Changing a minibinder against 3-dehydroquinate dehydratase

The binder covers a patch of helices and loops on 3-dehydroquinate dehydratase from Haematobacter, where nonpolar side chains lie among charged ones. All structures and binding outcomes here are computed, not measured.

Target sequence: MTRLATVAYHAGQSPDGAILSAVRGLPGVRGYVQARREDGGLALLDVADGTLVPLGGPAGSGCRLDPAALDHAAAGLQAHLTPPPSLLVLNRFGDSEAAGFGFRPLLETAVEAGIPVLLAVADTRLALWLAYAGEMGETLPCSGEAVSAWAARLVVRS

Starting binder: MKKNPKDFEEIFFEKLNLIHEGEEKGMPPEEAREILKELLEVIAKNIDKMTKSQKRGLIPVLEIIGKQFGAEDEVKEKIEKLKKSI

Here is the predicted structure of the unmutated complex.
Amino acid sequence: MTRLATVAYHAGQSPDGAILSAVRGLPGVRGYVQARREDGGLALLDVADGTLVPLGGPAGSGCRLDPAALDHAAAGLQAHLTPPPSLLVLNRFGDSEAAGFGFRPLLETAVEAGIPVLLAVADTRLALWLAYAGEMGETLPCSGEAVSAWAARLVVRS
Amino acid sequence: MKKNPKDFEEIFFEKLNLIHEGEEKGMPPEEAREILKELLEVIAKNIDKMTKSQKRGLIPVLEIIGKQFGAEDEVKEKIEKLKKSI
């Protein structure tokens, strides 16, 4: 029932690019990947329409990550669970998520609702993901091809 | 007395983000340990505001960060405090 995957990536790889290339053109996909703005600040990139949602101030401003912005983005994405998306992309599972913050509450809601979920995890944090997800999830290499193959299995082969 | 301090979660996210970016860019270990000390102080001051689930999730995070920066002894005391408070 649960279709949960994470894209494991090393420094220098683009899990955001791999995910975007795989989900572009699929109907009913909602969620975010990470992006950088021109001012160097972090943002979420909406996978459905390409909108950038700032996560904090410009690089060097002293407010690089605003937890209220993350919570607001998660709350906004909550509204898109009805009707359920075909796939929910939840950015990353990192230290914040491992500690129960960030996108973790939304991840748990989506899994409980049977909504397929995809997110990225840095290789240095893969152990946190495995401890959290156990055997529920699948770990994918960081490539558009691997993500596309996984997504094709979601469309059901009866 | 203090100026309007950032919320616990805001400081927590800020310090974790700095540590993660420093890992990718090769931050000097001494700088990373200072950020970690600040994170540990925030945790100590706010431990009673954390849920059991948050405390359980934070423990392995601290283990990883402590090992990465050679600060296992510094995080060990906080980890034991978190475990005791669960």

Binder helices 1 and 3 face this patch. Each mutant is made from, and compared with, the best design so far, called the reference. Changes are always in the binder.

1. Problem: True or false: Phe13 to Asp with Ile65 to His weakens predicted binding. Solution: False; it barely shifts. On helix 1, Phe13 rests against the target's Leu65, Pro67 and Ser96, whereas Asp13 hydrogen-bonds to Ser96 but nears the like-charged Asp71. On helix 3, His65 turns slight contact with the target's Asp95 and Arg125 into hydrogen bonds. Gains may offset losses, which include binder Glu21's salt bridge to target Arg64. The reference stays.

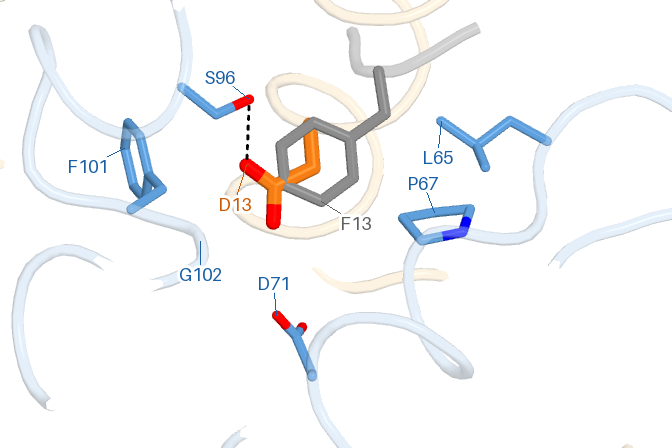
Phe13 to Asp near target Leu65, Pro67, Asp71 and Ser96, with the old side chain gray, the new orange and target residues blue. Dashes in these pictures mark polar contacts in a single prediction; the text goes by what most predictions agree on, which may be fewer bonds.

2. Problem: Would Phe13 to Thr with Gln54 to Arg mature affinity? Solution: No, predicted affinity erodes, and no reliable pose emerges. Threonine is small for the space Phe13 fills, and arginine puts a charge where helix 3's Gln54 meets target Phe101. Either could be responsible.

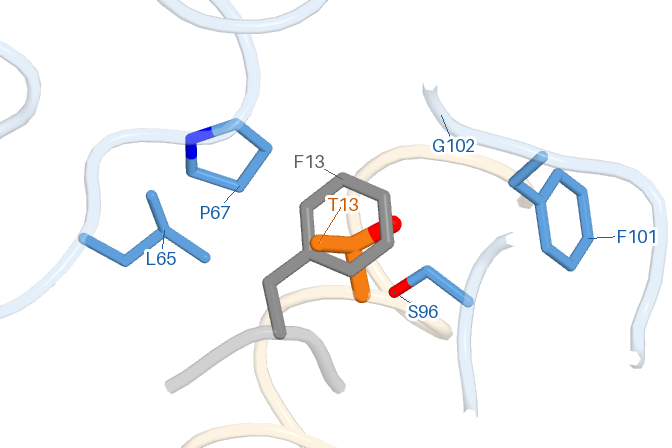
Phe13 to Thr near target Leu65, Pro67 and Ser96.

3. Problem: Could you say whether Glu9 to Ala with His20 to Ile favors binding? Solution: It is predicted to be very unfavorable, with no dependable pose. On helix 1, Glu9 lies against target Phe101, though near the like-charged Asp71. His20 hydrogen-bonds to the target's Asp95 and Arg125, which an isoleucine side chain cannot do.

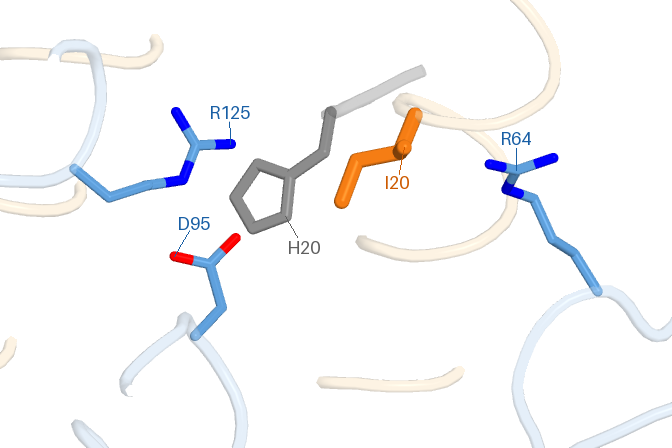
His20 to Ile near target Arg64, Asp95 and Arg125.

4. Problem: True or false: Glu9 to Ala with Val61 to Ile weakens predicted binding. Solution: True, greatly, and the placement is uncertain. Helix 3's Val61 fits against the target's Asp95 and Leu128, where isoleucine may be too large. Ala9 appears in both this mutant and the last, so it is also suspect.

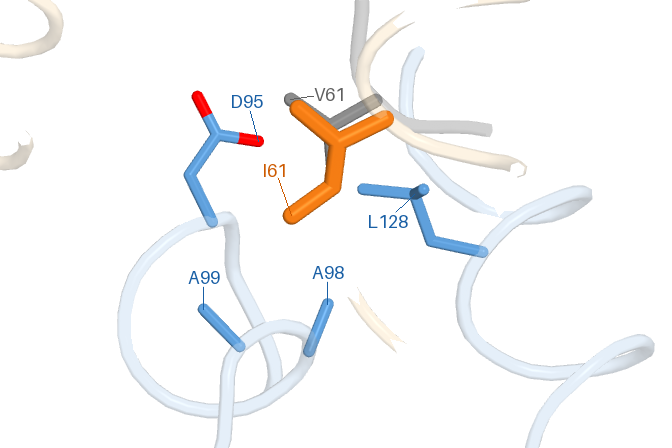
Val61 to Ile near target Asp95, Ala98, Ala99 and Leu128.

5. Problem: Is Met50 to Leu an affinity-maturing change? Solution: Yes, predicted affinity rises. Neither side chain at this loop position steadily touches the target, and binder Gln68 even loses its hydrogen bond to target Arg125, so the contacts do not explain the gain. Leu50 enters the reference.

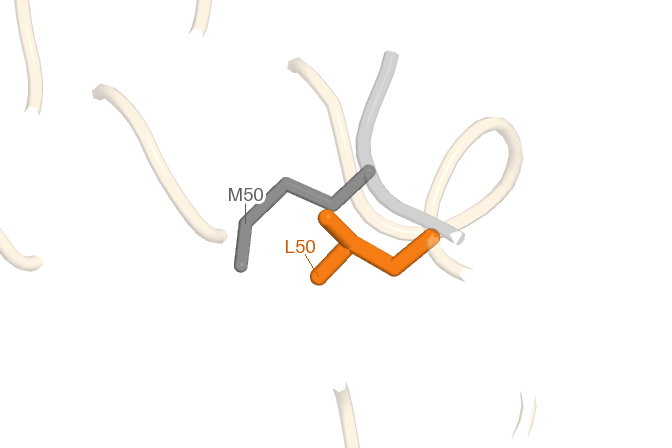
Met50 to Leu, with no target residue close enough to draw.

6. Problem: Is Glu10 to Ile with Val61 to Pro favorable? Solution: No, the prediction is unfavorable. Ile10, on helix 1, sits against target Pro67, which Glu10 only grazes. Pro61 keeps valine's contacts with the target's Asp95 and Leu128, but proline lacks a backbone hydrogen-bond donor and may strain helix 3.

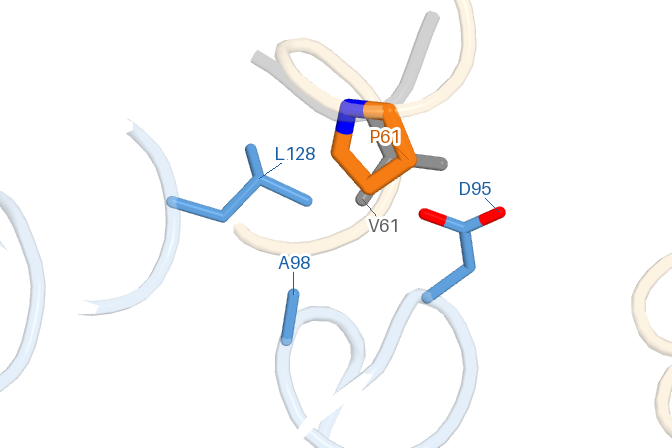
Val61 to Pro near target Asp95, Ala98 and Leu128.

7. Problem: True or false: Glu9 to His with Glu21 to Gln weakens predicted binding. Solution: True, and no convincing pose remains. Both changes remove negative charge from helix 1, one beside target Phe101 and Asp71, the other just within reach of target Arg64. Any relief of the repulsion from Asp71 is evidently not enough.

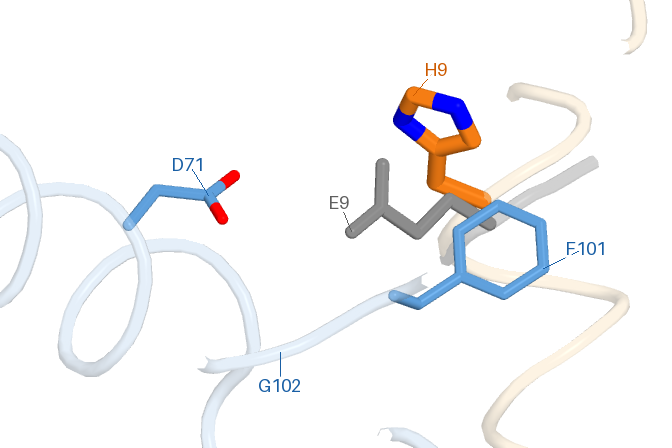
Glu9 to His near target Asp71, Phe101 and Gly102.

8. Problem: Would Phe12 to Val with Glu23 to Asp mature affinity? Solution: No, predicted affinity stays flat. The pose shifts, yet both shorter helix 1 residues keep their roles: Val12 contacts target Phe101, and Asp23 forms the salt bridge to target Arg125. The reference is unchanged.

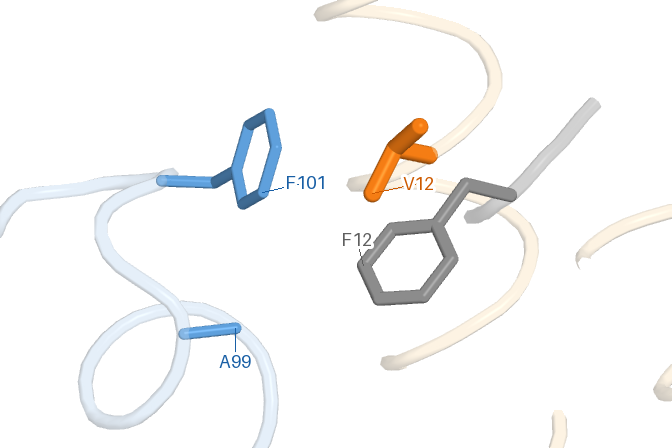
Phe12 to Val near target Ala99 and Phe101.

9. Problem: Does Gly57 to Met favor binding? Solution: No, it is predicted to be strongly unfavorable, leaving no trustworthy pose. Gly57, on helix 3, just brushes the target's Ala98 and Ala99. A long side chain probably has no room there.

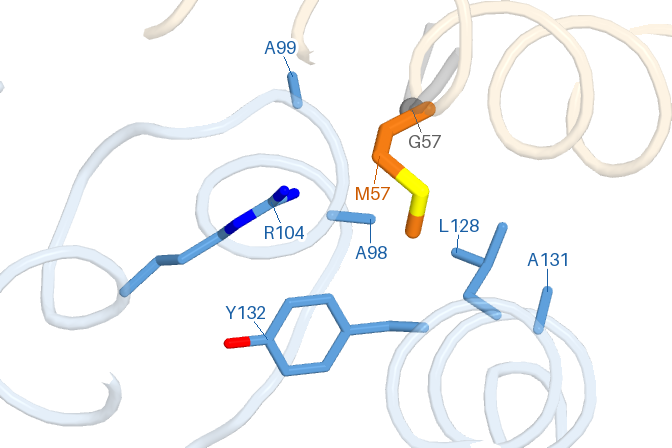
Gly57 to Met near target Ala98, Ala99, Leu128 and Tyr132.

10. Problem: True or false: Lys6 to Glu with Ile64 to Val weakens predicted binding. Solution: False, it strengthens. Loop position 6 has no lasting target contact either way, and Val64, on helix 3, lies against the target's Arg125 and Leu128 as isoleucine does. The contacts offer no clear cause. Both changes are carried forward.

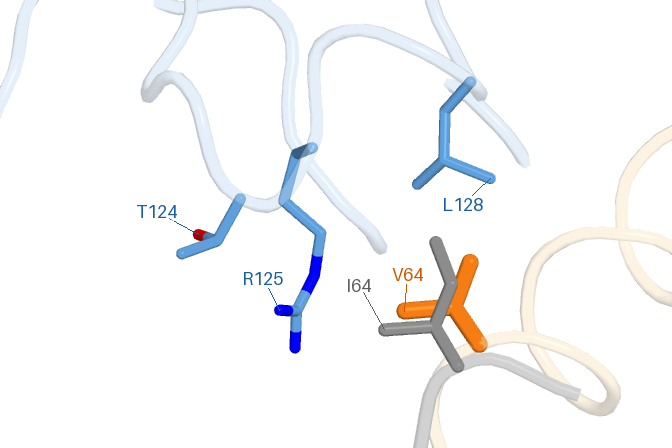
Ile64 to Val near target Thr124, Arg125 and Leu128.

11. Problem: Would Glu10 to Asn with Pro60 to Asn mature affinity? Solution: No, predicted affinity falls. Asn10 gains contact with target Pro67, but on helix 3 Asn60 only skims target Leu128 and Ala131, where proline sits firmly on Leu128. Binder His20 also loses its hold on target Asp95, which may contribute.

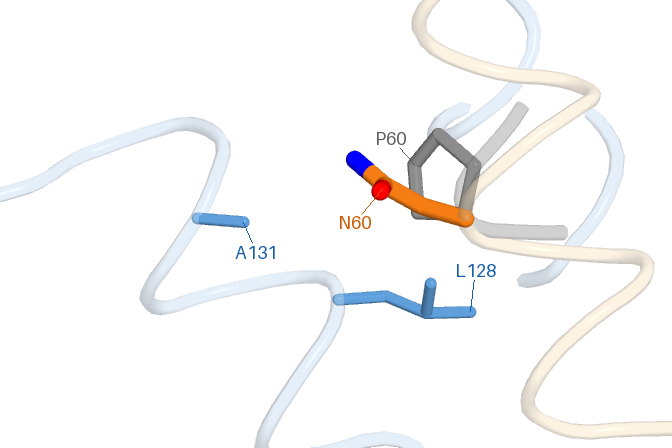
Pro60 to Asn near target Leu128 and Ala131.

12. Problem: May I ask whether His20 to Val is favorable? Solution: It is predicted to be highly unfavorable, with no reliable pose. His20 touches and hydrogen-bonds to target Asp95. Valine cannot supply that bond, so in this reference the carboxylate probably loses an important partner.

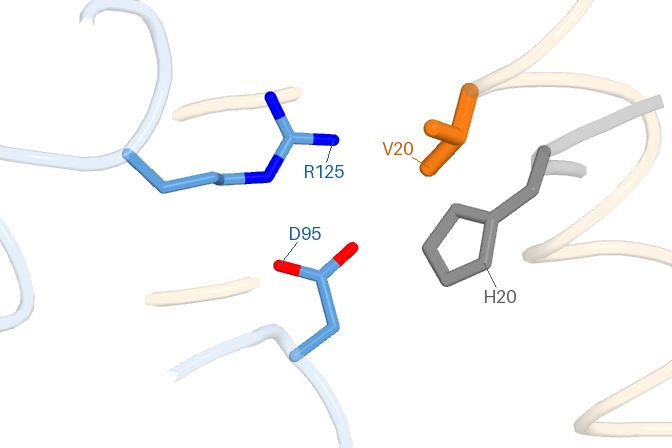
His20 to Val near target Asp95 and Arg125.

13. Problem: True or false: Glu24 to Ile with Gln54 to Phe weakens predicted binding. Solution: True, sharply, and the pose is unresolved. Helix 1's Glu24 grazes target Cys63, while Gln54 lightly meets target Ala99, Gly100 and Phe101. A rigid ring may crowd that spot, though neither change is tested alone.

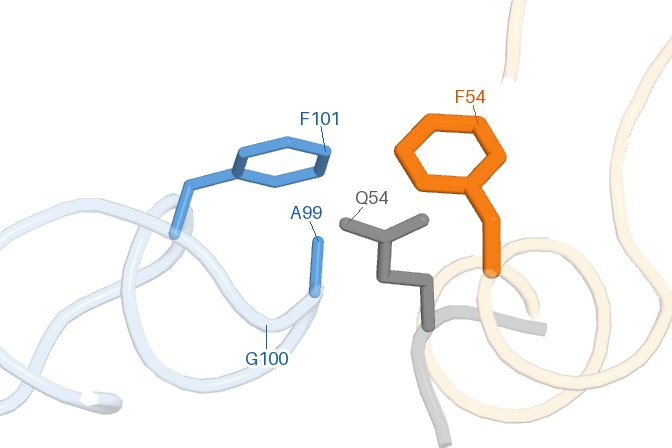
Gln54 to Phe near target Ala99, Gly100 and Phe101.

14. Problem: Is Gln68 to Lys affinity-maturing? Solution: No, predicted affinity drops steeply. Gln68, on helix 3, just reaches target Arg125; Lys68 has no steady contact, perhaps because the positive charges repel. The binder shifts, losing Phe12's contact with target Phe101 and Asn17's hydrogen bond to the backbone of target Leu65.

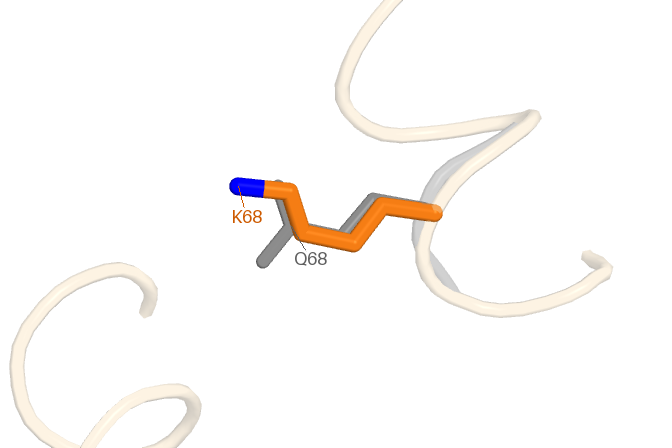
Gln68 to Lys, with the old binder laid onto the new pose and no target residue close enough to draw.

15. Problem: Is Val64 to Asn with Ile65 to Val favorable? Solution: No, the prediction is far worse. Asn64 trades packing against target Arg125 and Leu128 for a hydrogen bond to the Thr124 backbone, and Val65 no longer reaches target Asp95 or Arg125. The pose moves, pulling binder Phe12 off target Ala99 and Phe101. One polar bond seems poor compensation.

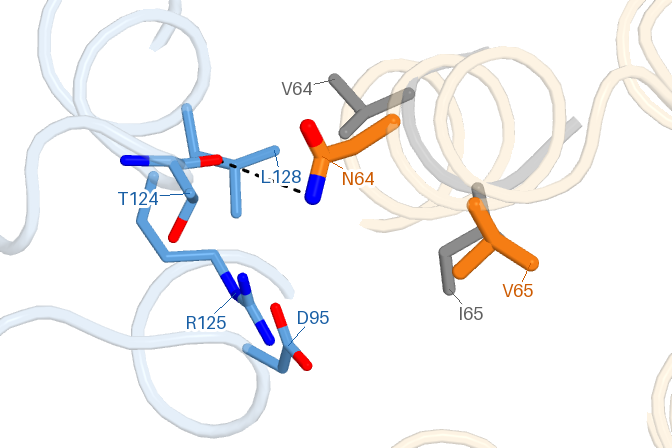
Val64 to Asn and Ile65 to Val near target Asp95, Thr124, Arg125 and Leu128.

16. Problem: True or false: Arg56 to Glu with Ile65 to Tyr weakens predicted binding. Solution: False, it becomes stronger. Position 56, on helix 3, has no steady target contact either way. Where isoleucine scarcely reaches target Asp95, Tyr65 both lies against it and hydrogen-bonds to it, a plausible source of the gain. Binder Lys3 also gains a salt bridge to target Asp71. Both changes are kept.

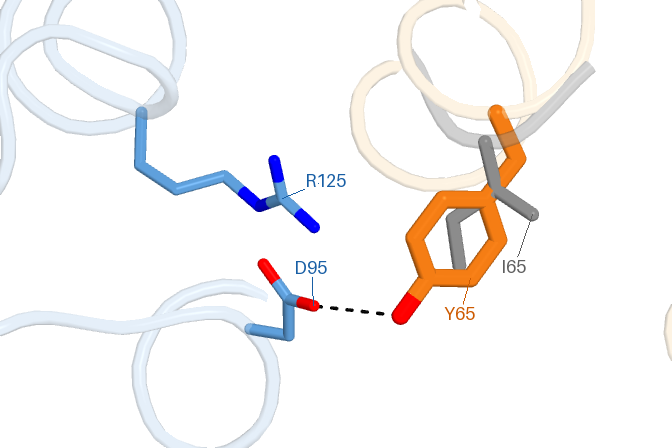
Ile65 to Tyr near target Asp95 and Arg125.

17. Problem: Would His20 to Val with Pro60 to Asn mature affinity? Solution: Yes, predicted affinity improves, although each change appears in an earlier, weaker mutant. Val20 gives up target Asp95 and only brushes Arg125, while Asn60 settles on target Ala131 in place of proline's slight contact with Leu128. The pose shifts, bringing binder Phe13 onto target Asp95 and Ala99, and binder Val64 onto target Ala127. Tyr65 now partners Asp95, which may make His20 dispensable. Both changes are kept.

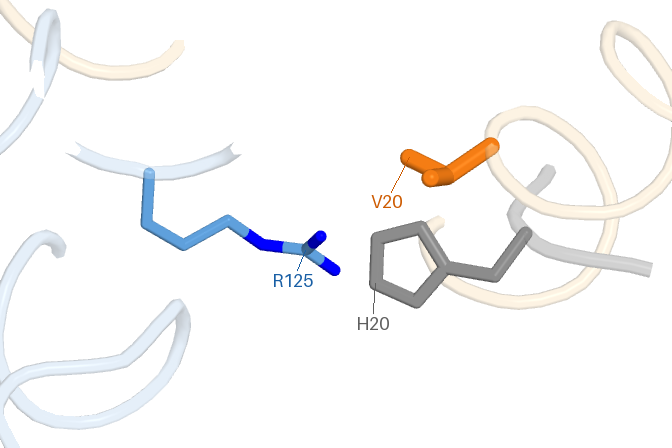
His20 to Val near target Arg125, with the old binder laid onto the new pose.

This last mutant is the best overall, with a confidently modelled interface and far better predicted binding than the start. It carries Glu6, Val20, Leu50, Glu56, Asn60, Val64 and Tyr65.

Final binder: MKKNPEDFEEIFFEKLNLIVEGEEKGMPPEEAREILKELLEVIAKNIDKLTKSQKEGLINVLEVYGKQFGAEDEVKEKIEKLKKSI

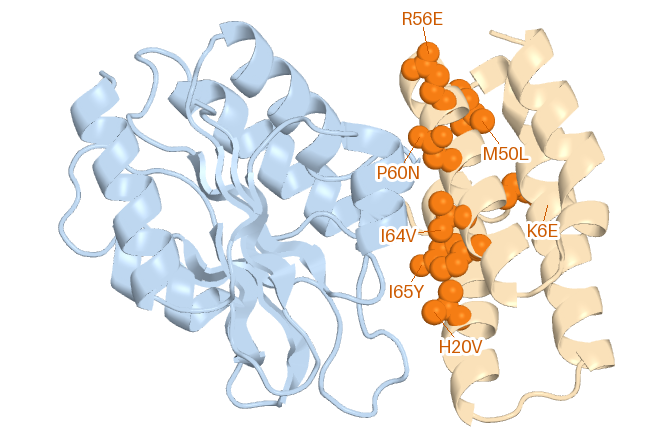
The final complex, with the target pale blue, the binder pale orange and the side chains that differ from the start as orange spheres.

What does this target want? The predictions favor a hydrogen-bonding partner for its Asp95, supplied first by binder His20 and finally by Tyr65, which also bonds to Arg125 and contacts Leu128. They favor nonpolar cover for its Pro67, Ala99 and Phe101, provided by binder Phe13 with help from Phe8 and Leu58. Compact valines at binder positions 61 and 64 suit the target's Ala98, Ala99, Ala127 and Leu128. Binder Glu9 and Gln54 lie against target Phe101 and Glu21 pairs with target Arg64; all three seem worth keeping, though they are changed only in pairs.

The predictions argue against a long side chain at binder position 57, lysine at 68 and, less certainly, proline at 61 or asparagine at 64. They also disfavor removing His20 before target Asp95 has another partner.